Substitutions in a nanobody against an anti-sigma factor antagonist

The target was an anti-sigma factor antagonist from Spirochaetota.

Target sequence: MQIATYEKEGTLIINIIGEVDLYNAPKIKEVINDTIKKNFTKFIINMNEVTYIDSTGIGSLIFARQTILAAKGSLRLINIKDSVKKIFELTKLNNFFTIYNSESEAIASFSK

Starting nanobody, numbered sequentially along the chain: EVQLVESGGGLVQAGGSLRLSCVASGITLSRGLNAWYRQPPGNERDWVATIIDDFTKYADSVKGRFTVSRDNAKNTLYLQMNSLEPEDTATYYCWDLDYLIWGQGTLVTVSS

The predicted pose of the binder on its target:
């Protein structure tokens, strides 16, 4: 798993690449905690290149959402694909997260 | 053998309570995403509740009446069902995300 971040229009974009599991999910938590200390309030996690996610990976996304909300921020997920999308639908997490199909849609959502 | 076994179903009067158990063998539930589903007679299997770590989520129809919990020492998932209604009549199944495994089900009948 690799994580790349960049900022666009005051929003922190977090790109996750590969599998999200027990061994690498803590890295997501670390990035969230560090970036909240830098006073970001608008977050996008890009799932376009996430190939697999297990229970620990899902737990890290829930942690991210709850941590960002506690800091009065907002989280969007984008580009949830194929098998990961099916897991979200089966577990009803697709209604727990705010999900868009593109970065531009997610950025626009913060103005609403 | 990897197995989930539900128990605790039975006949109960409307307004009554039941606690369902789901005992896991061959897998450990402590970090997993687990869910309860139910299948009313002649209908499709519907989602009831999800648990992962301290996070729980419920279907609107059972919210406030049902509580999902887990006892890691007993490797057991629970569904506490209070204020039961005839519409809660169904076969109840537990499910584990990481192993994609279902239990065999336990029948709950709620009479008026």
């Amino acid at each position: 798993m690799q994580i790349a971040t960049y900022e666009k229009e005051g929003t922190l974009i977090i790109n996750i690449i590969g599998e999200v599991d027990l061994y690498n999910a803590p890295k997501i938590k670390e990035v969230i905690n560090d970036t909240i200390k830098k006073n970001f309030t608008k977050f996008i996690i890009n799932m376009n290149e996430v190939t697999y996610i297990d229970s620990t990976g899902i737990g890290s996304l829930i942690f991210a959402r709850q941590t960002i909300l506690a800091a009065k921020g907002s989280l969007r997920l984008i580009n949830i694909k194929d098998s990961v999308k099916k897991i979200f639908e089966l577990t009803k997490l697709n209604n727990f997260f705010t999900i868009y199909n593109s970065e531009s849609e997610a950025i626009a959502s913060f103005s609403k | 053998e990897v197995q989930l076994v539900e128990s605790g179903g039975g006949l109960v009067q409307a307004g009554g309570s039941l606690r369902l158990s789901c005992v896991a063998s061959g897998i450990t539930l402590s970090r997993g995403l687990n869910a309860w589903y139910r299948q009313p007679p002649g209908n499709e299997r519907d989602w009831v509740a999800t648990i992962i770590d301290d996070f729980t989520k419920y279907a609107d129809s059972v919210k406030g009446r049902f509580t999902v919990s887990r006892d890691n020492a007993k490797n057991t998932l629970y569904l506490q069902m209070n204020s039961l209604e005839p519409e809660d009549t169904a076969t109840y199944y537990c499910w584990d995300l990481d192993y994609l495994i279902w239990g065999q089900g336990t029948l709950v009948t709620v009479s008026s």

All structures and outcomes described here were computed, and none was confirmed by experiment.

Round 1 tried R31I+F55Y+L97F on the starting design, and the predicted effect on affinity was detrimental. Binder R31 had only grazed target L22 and S55, whereas binder F55 in CDR2 had rested on target I62, L93 and F96, and binder L97 in CDR3 on target I87. The variant could not be placed reliably, so its contacts were unknown. An added hydroxyl or a larger side chain may have suited those nonpolar surfaces poorly.

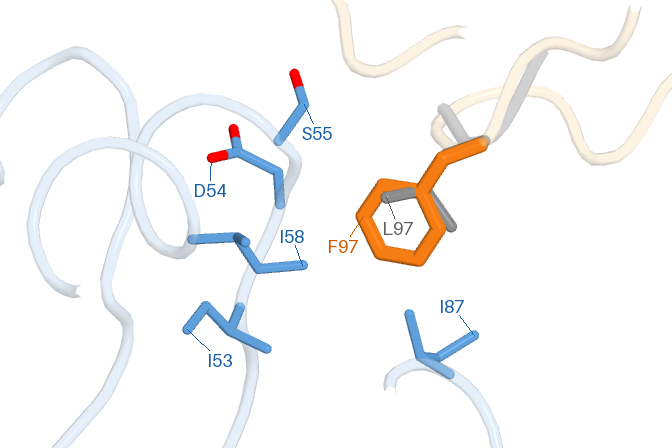
L97F beside target I53, D54, S55, I58 and I87, with the old side chain gray, the new one orange and target residues blue. Here and below, any dashes link polar atoms that lie close in one sampled model; only those that persist from model to model count as bonds in the text.

In round 2, W95A+L97Q+D98T was predicted to render the binder far less potent at binding than the starting design. All three residues had held CDR3 against the target: W95 at target L90 and T91, L97 at target I87, and D98 through hydrogen bonds to target S55. No dependable binding position emerged. Removing a large ring, making a leucine polar and replacing a carboxylate could each have contributed.

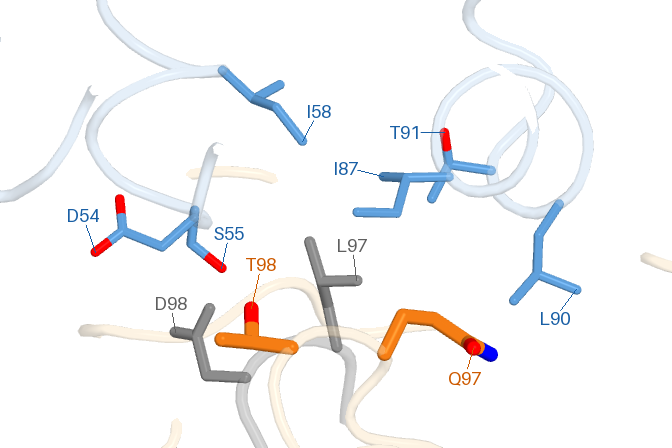
L97Q+D98T overlaid on the earlier design's pose, near target S55, I87, L90 and T91.

Round 3 tested D98L alone, and the variant's modelled affinity seemed far lower than the starting design's. Binder D98 had hydrogen-bonded to both the backbone and the side chain of target S55. The new arrangement was uncertain, but a leucine side chain cannot form such bonds, so their loss was the likely cause.

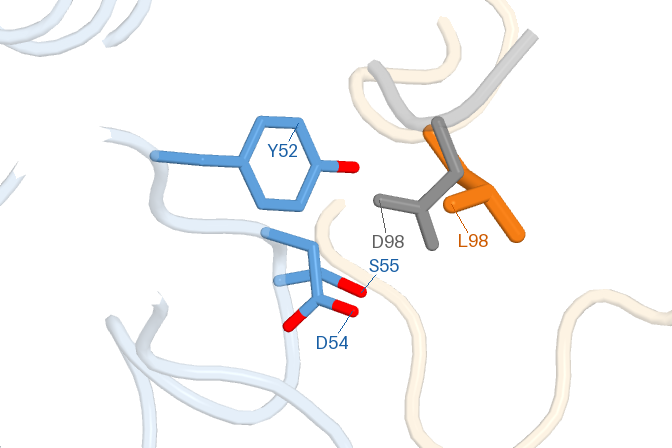
D98L with target Y52, D54 and S55.

Round 4 introduced L33R+F55L+L97I, with a strongly detrimental expected effect on affinity. Binder L33 in CDR1 had lain against target I58 and T91 while its backbone hydrogen-bonded to target S55. The variant had no trustworthy placement. Arginine plausibly brought charge into a largely nonpolar spot, although the simultaneous changes to binder F55 and L97 also altered hydrophobic contact residues.

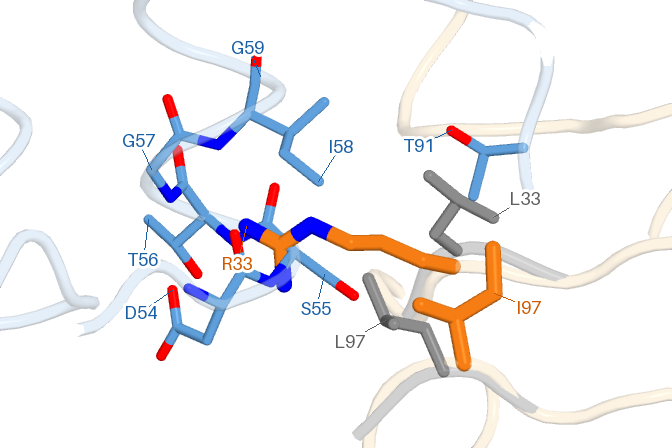
L33R+L97I laid onto the earlier design's pose, near target D54, S55, I58 and T91.

In round 5, the prediction was that L33F+L97H may render the binder much less potent at binding. The binder's two leucines had covered target I58, T91 and I87, and where the replacement rings would sit remained unresolved. Flat, rigid rings fill space differently from branched chains, and may have fitted this surface badly.

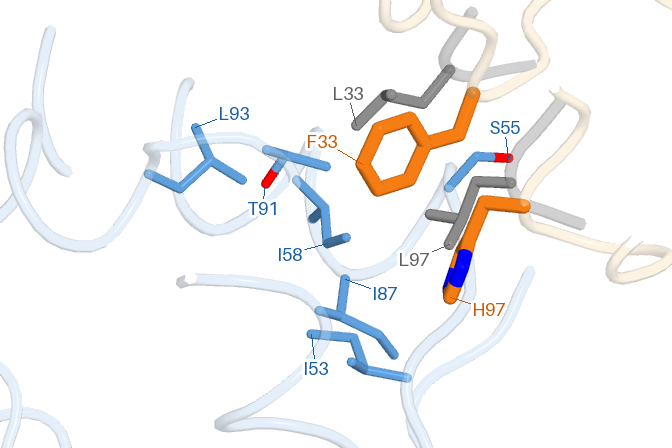
L33F+L97H among target I53, S55, I58, I87, T91 and L93.

Round 6 produced the T50N+F55L variant, whose computed affinity appeared lower than the starting design's. Binder T50 in CDR2 had hydrogen-bonded to the backbone of target T91, and binder F55 had spanned target I62, L93 and F96. The new contacts could not be established. Asparagine holds its polar group differently from threonine, and leucine covers less area than phenylalanine, so either could have mattered.

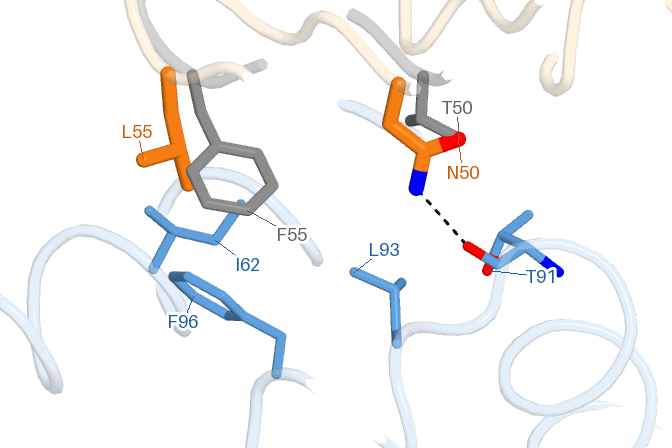
T50N+F55L with target I62, T91, L93 and F96.

Round 7 made G32P, and its predicted effect on affinity was unfavorable. Binder G32 had only brushed target S55, and the variant's position was uncertain, so contacts explained little. Proline restricts the backbone and may have disturbed CDR1 next to binder L33, whose own backbone bonded to the target.

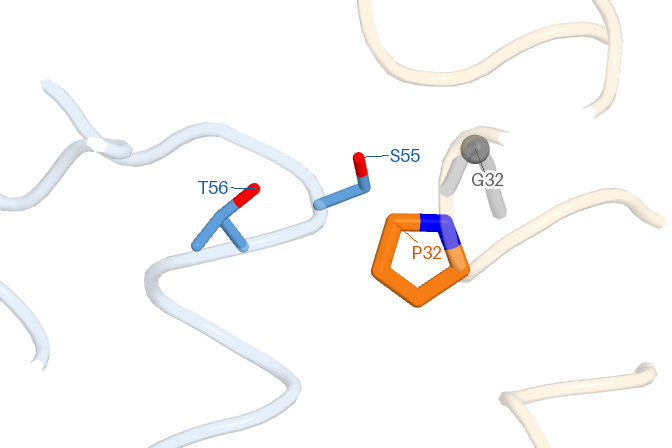
G32P beside target S55 and T56.

In round 8, R31F+F55Y+D98S was expected to leave the binder far less potent at binding than the starting design, still the best design so far. No reliable complex was obtained. Serine may have been too short to replace binder D98 at target S55, in keeping with round 3. However, the tyrosine facing the target's hydrophobic patch and the ring at peripheral binder position 31 could have shared responsibility.

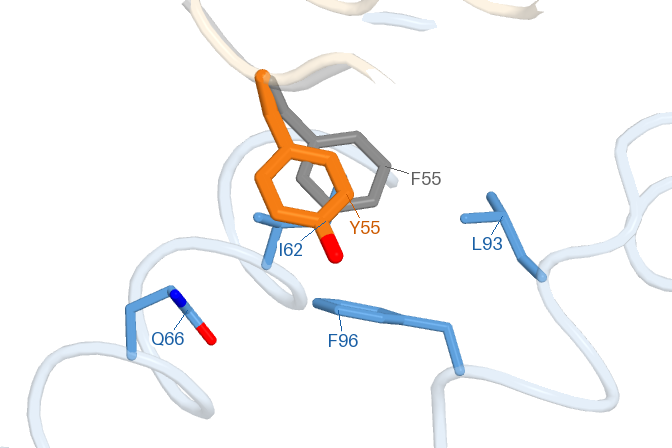
F55Y superimposed on the earlier design's pose, with target I62, Q66, L93 and F96.

Round 9 tried R31G+I52L, and the variant's predicted affinity seemed higher than the starting design's. Binder G31 kept a faint contact with target S55 and lost the one with target L22. In CDR2, binder I52 had met target S55 and I58, while its replacement met only I58. These contacts did not explain the gain, which might have come from a freer loop or a better-shaped side chain. Both substitutions were carried forward.

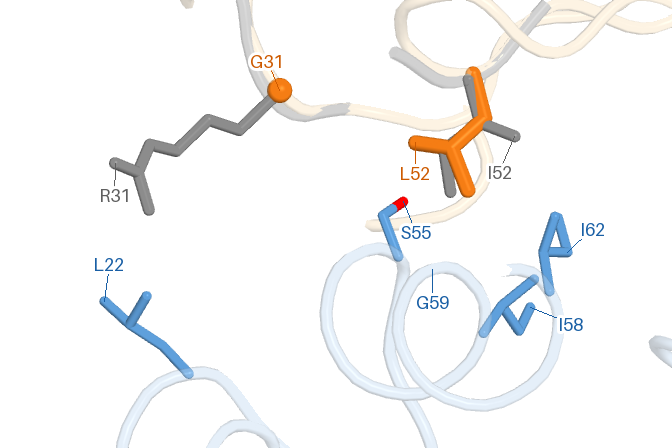
R31G+I52L with target L22, S55, I58, G59 and I62.

Round 10 added K57L, and the computed effect on affinity was strongly beneficial. Binder K57 in CDR2 had lain along target K92, N95 and F96, whereas the leucine touched only F96. The chemistry probably mattered more than the extent of contact: a positive charge beside target K92 was gone, and a nonpolar side chain faced the aromatic ring. This variant became the best design so far.

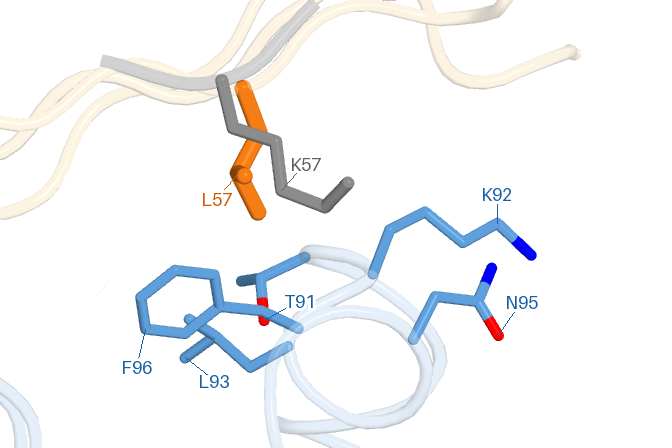
K57L with target T91, K92, L93, N95 and F96.

In round 11, T50Q+L97Y was predicted to make the binder far less potent at binding than the best design so far. Binder Q50 preserved the bond to the target T91 backbone. Binder Y97 reached beyond target I87 to D54, I58 and T91, and hydrogen-bonded to the target I53 backbone. Meanwhile, binder L33 lost target I58 and binder F55 lost target L93. The tyrosine may have displaced the hydrophobic core, outweighing both its new contacts and the easing of a like-charge approach between binder D98 and target D54.

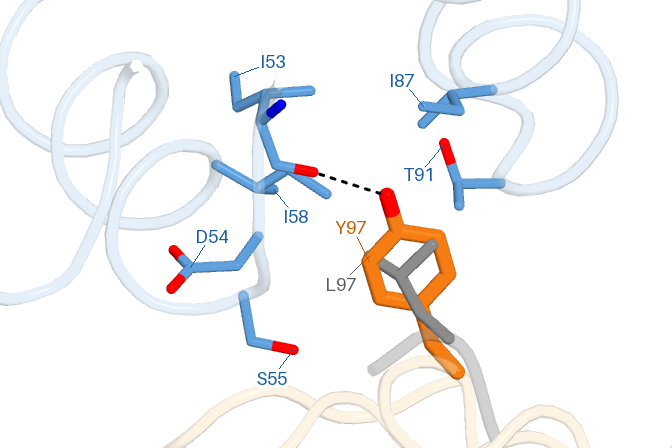
L97Y among target I53, D54, S55, I58, I87 and T91.

Round 12 gave the G31L+L97K variant, whose modelled affinity appeared far below that of the best design so far. Binder L31, like the glycine, only skimmed target S55. Binder K97 retained target I87, met target D54 and bonded to the target I53 backbone, while binder T50 and W95 gained contact with target T91 and I87, respectively. Binder D98 drew away from target D54 but also lost its close fit against target S55. That loss, or a charge near the nonpolar target I87, may have outweighed the gains.

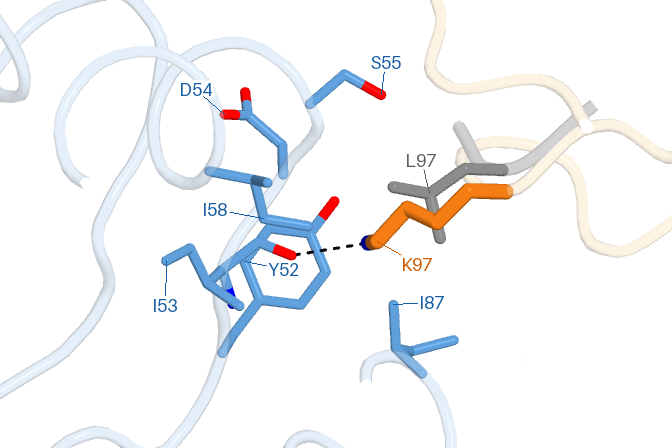
L97K with target Y52, I53, D54, S55, I58 and I87.

Round 13 tested F55S alone, with a severely detrimental predicted effect on affinity. The binder's phenyl ring had covered target I62, L93 and F96, and without it no convincing binding position was found. A small polar serine presumably left that patch uncovered. As a single substitution, this was the clearest evidence that binder F55 acted as an anchor.

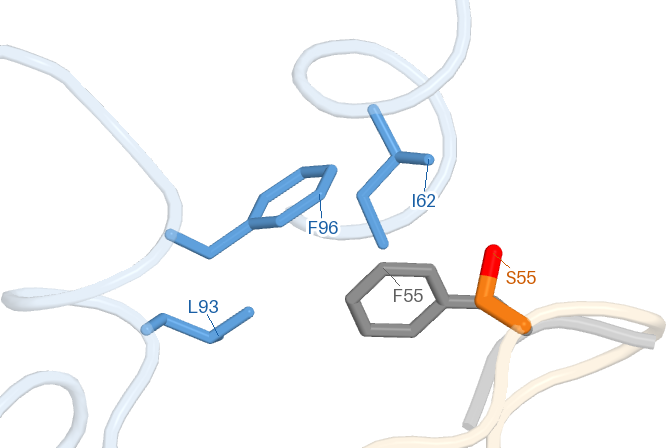
F55S overlaid on the earlier design's pose, facing target I62, L93 and F96.

In round 14, modelling suggested that F55A+L57D+L97D may render the binder far less potent at binding. The original residues had contacted target I62, L93, F96 and I87, all hydrophobic, and the variant's contacts could not be read with confidence. It lacked the anchoring ring and offered carboxylates to nonpolar surfaces, where shedding their water would probably be costly. Binder D97 might also have been repelled by target D54.

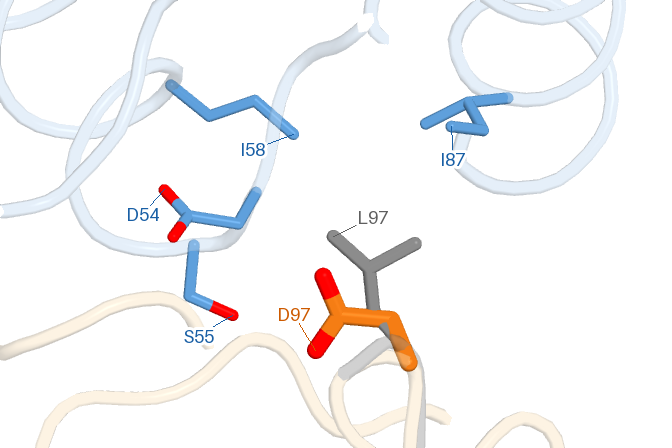
L97D laid onto the earlier design's pose, near target D54, S55, I58 and I87.

Round 15 tried G31L+G32F+F55E, and the expected affinity seemed much lower than that of the best design so far. The binder's glycines had made only glancing contact with target S55, and the variant could not be positioned securely. Glutamate opposite target I62, L93 and F96 was a likely liability, though bulk in CDR1 could have added to the loss.

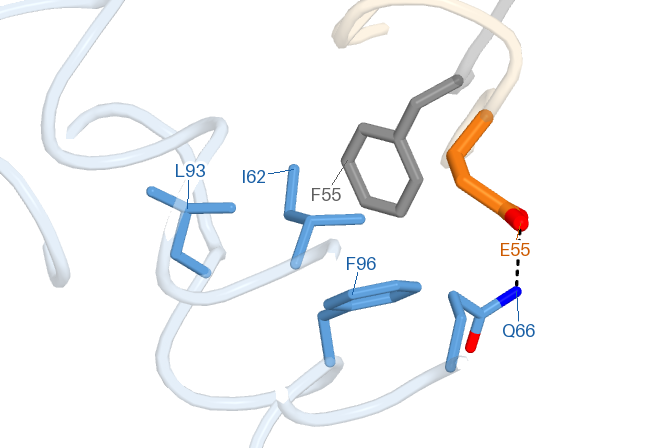
F55E with target I62, Q66, L93 and F96.

Round 16 combined L33M+T50D+F55Y, and the computed effect on affinity was strongly detrimental. Binder M33 kept the leucine's contacts and added target L93, and binder L97 gained target S55. However, binder D50 touched target T91 without the former backbone hydrogen bond, and binder Y55 held target I62 and F96 but lost L93. The missing bond, the added charge and the reduced ring contact were all plausible causes.

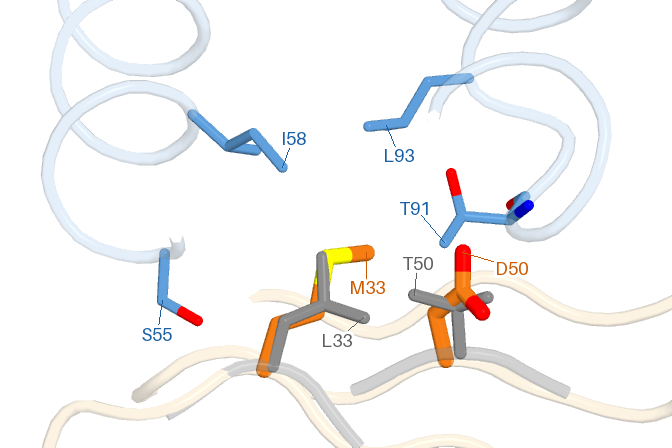
L33M+T50D with target S55, I58, T91 and L93.

In round 17, G32A+L33F was predicted to leave the binder less potent at binding. Binder A32 still only grazed target S55. Binder F33 kept the leucine's contacts and also pressed on target S55 and L93, while binder L97 gained target D54 and I58. Yet binder T50 lost its bond to target T91, and binder F55 lost target L93. The larger ring apparently won its contacts at its neighbors' expense.

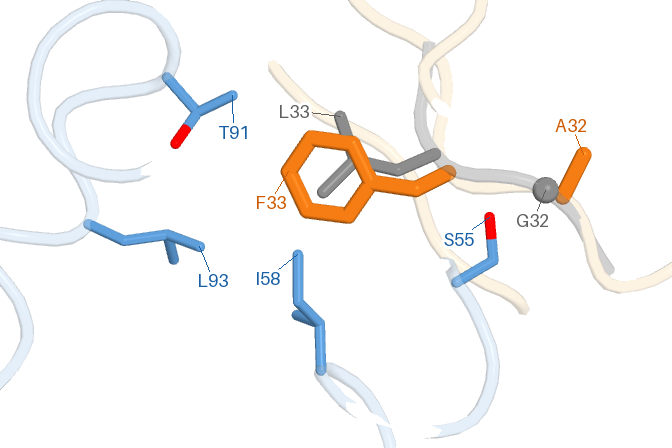
G32A+L33F with target S55, I58, T91 and L93.

Round 18 introduced S30D+G32S+L100D, and the predicted affinity appeared higher than that of the best design so far. Binder positions 30 in CDR1 and 100 in CDR3 had no consistent target contact before or after, and binder S32 brushed target S55 as the glycine had. The contacts therefore offered no explanation, although loop shape or overall charge may have played a part. All three substitutions were carried forward.

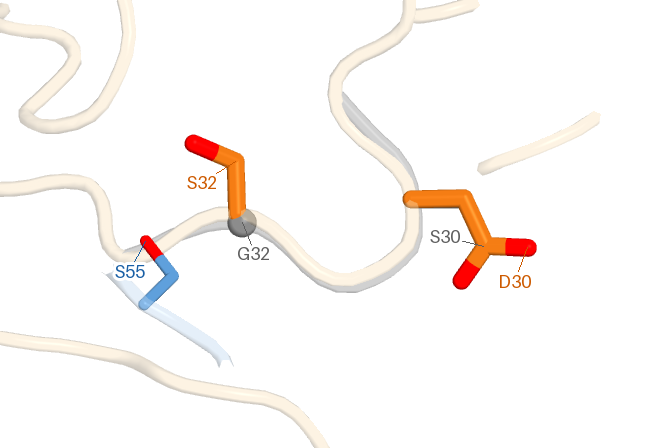
S30D+G32S shown with target S55.

Round 19 tried G31Y+L52W, and the expected effect on affinity was detrimental. Binder Y31 stayed in marginal contact with target S55. Binder L52 had by now rested on target S55 and I58, whereas the tryptophan bonded to the target S55 backbone and lay against target G59 and I62. Leaving target I58 may have cost more than this gained, or CDR1 may have missed its glycine.

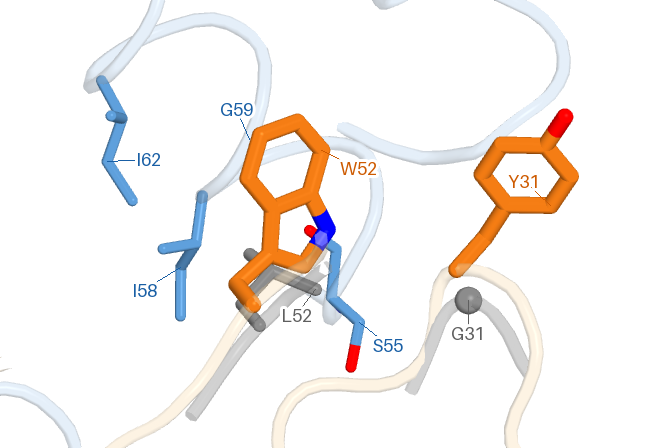
G31Y+L52W with target S55, I58, G59 and I62.

The best design overall came from round 18 and carried S30D+R31G+G32S+I52L+K57L+L100D. It was predicted to bind far better than the starting design, with a confidently modelled interface.

Final sequence: EVQLVESGGGLVQAGGSLRLSCVASGITLDGSLNAWYRQPPGNERDWVATILDDFTLYADSVKGRFTVSRDNAKNTLYLQMNSLEPEDTATYYCWDLDYDIWGQGTLVTVSS

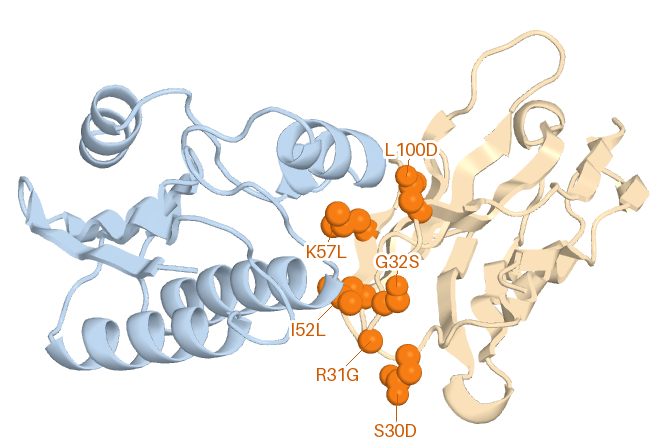
The whole final complex, with the target pale blue, the binder pale orange and side chains that differ from the start as orange spheres.

Taken together, the predictions favored a binder that matched the target's largely helical, hydrophobic surface with well-sized nonpolar side chains. On the binder, that meant phenylalanine at 55 for target I62, L93 and F96, and leucine rather than lysine at 57 for target F96, each supported by a single substitution. Leucines were also favored at binder 33 and 52 for target I58 and at binder 97 for target I87, though that evidence came from combined substitutions. Binder W95 covered target L90 and T91, while the binder's framework residues Y37 and W47, never varied, met target L90 and K92, respectively.

The favored polar contacts ran from binder D98 and the binder L33 backbone to target S55, and from binder T50 to the target T91 backbone. Aspartate remained preferred at binder 98 despite the nearby target D54. The predictions argued against small or charged residues at binder 55 and a nonpolar one at 98. Less directly, they disfavored rings or charges at binder 33 and 97, and bulk at 31, 32 and 52, while proline at 32 was unfavorable alone. Extra contacts generally brought no predicted benefit when they displaced existing ones.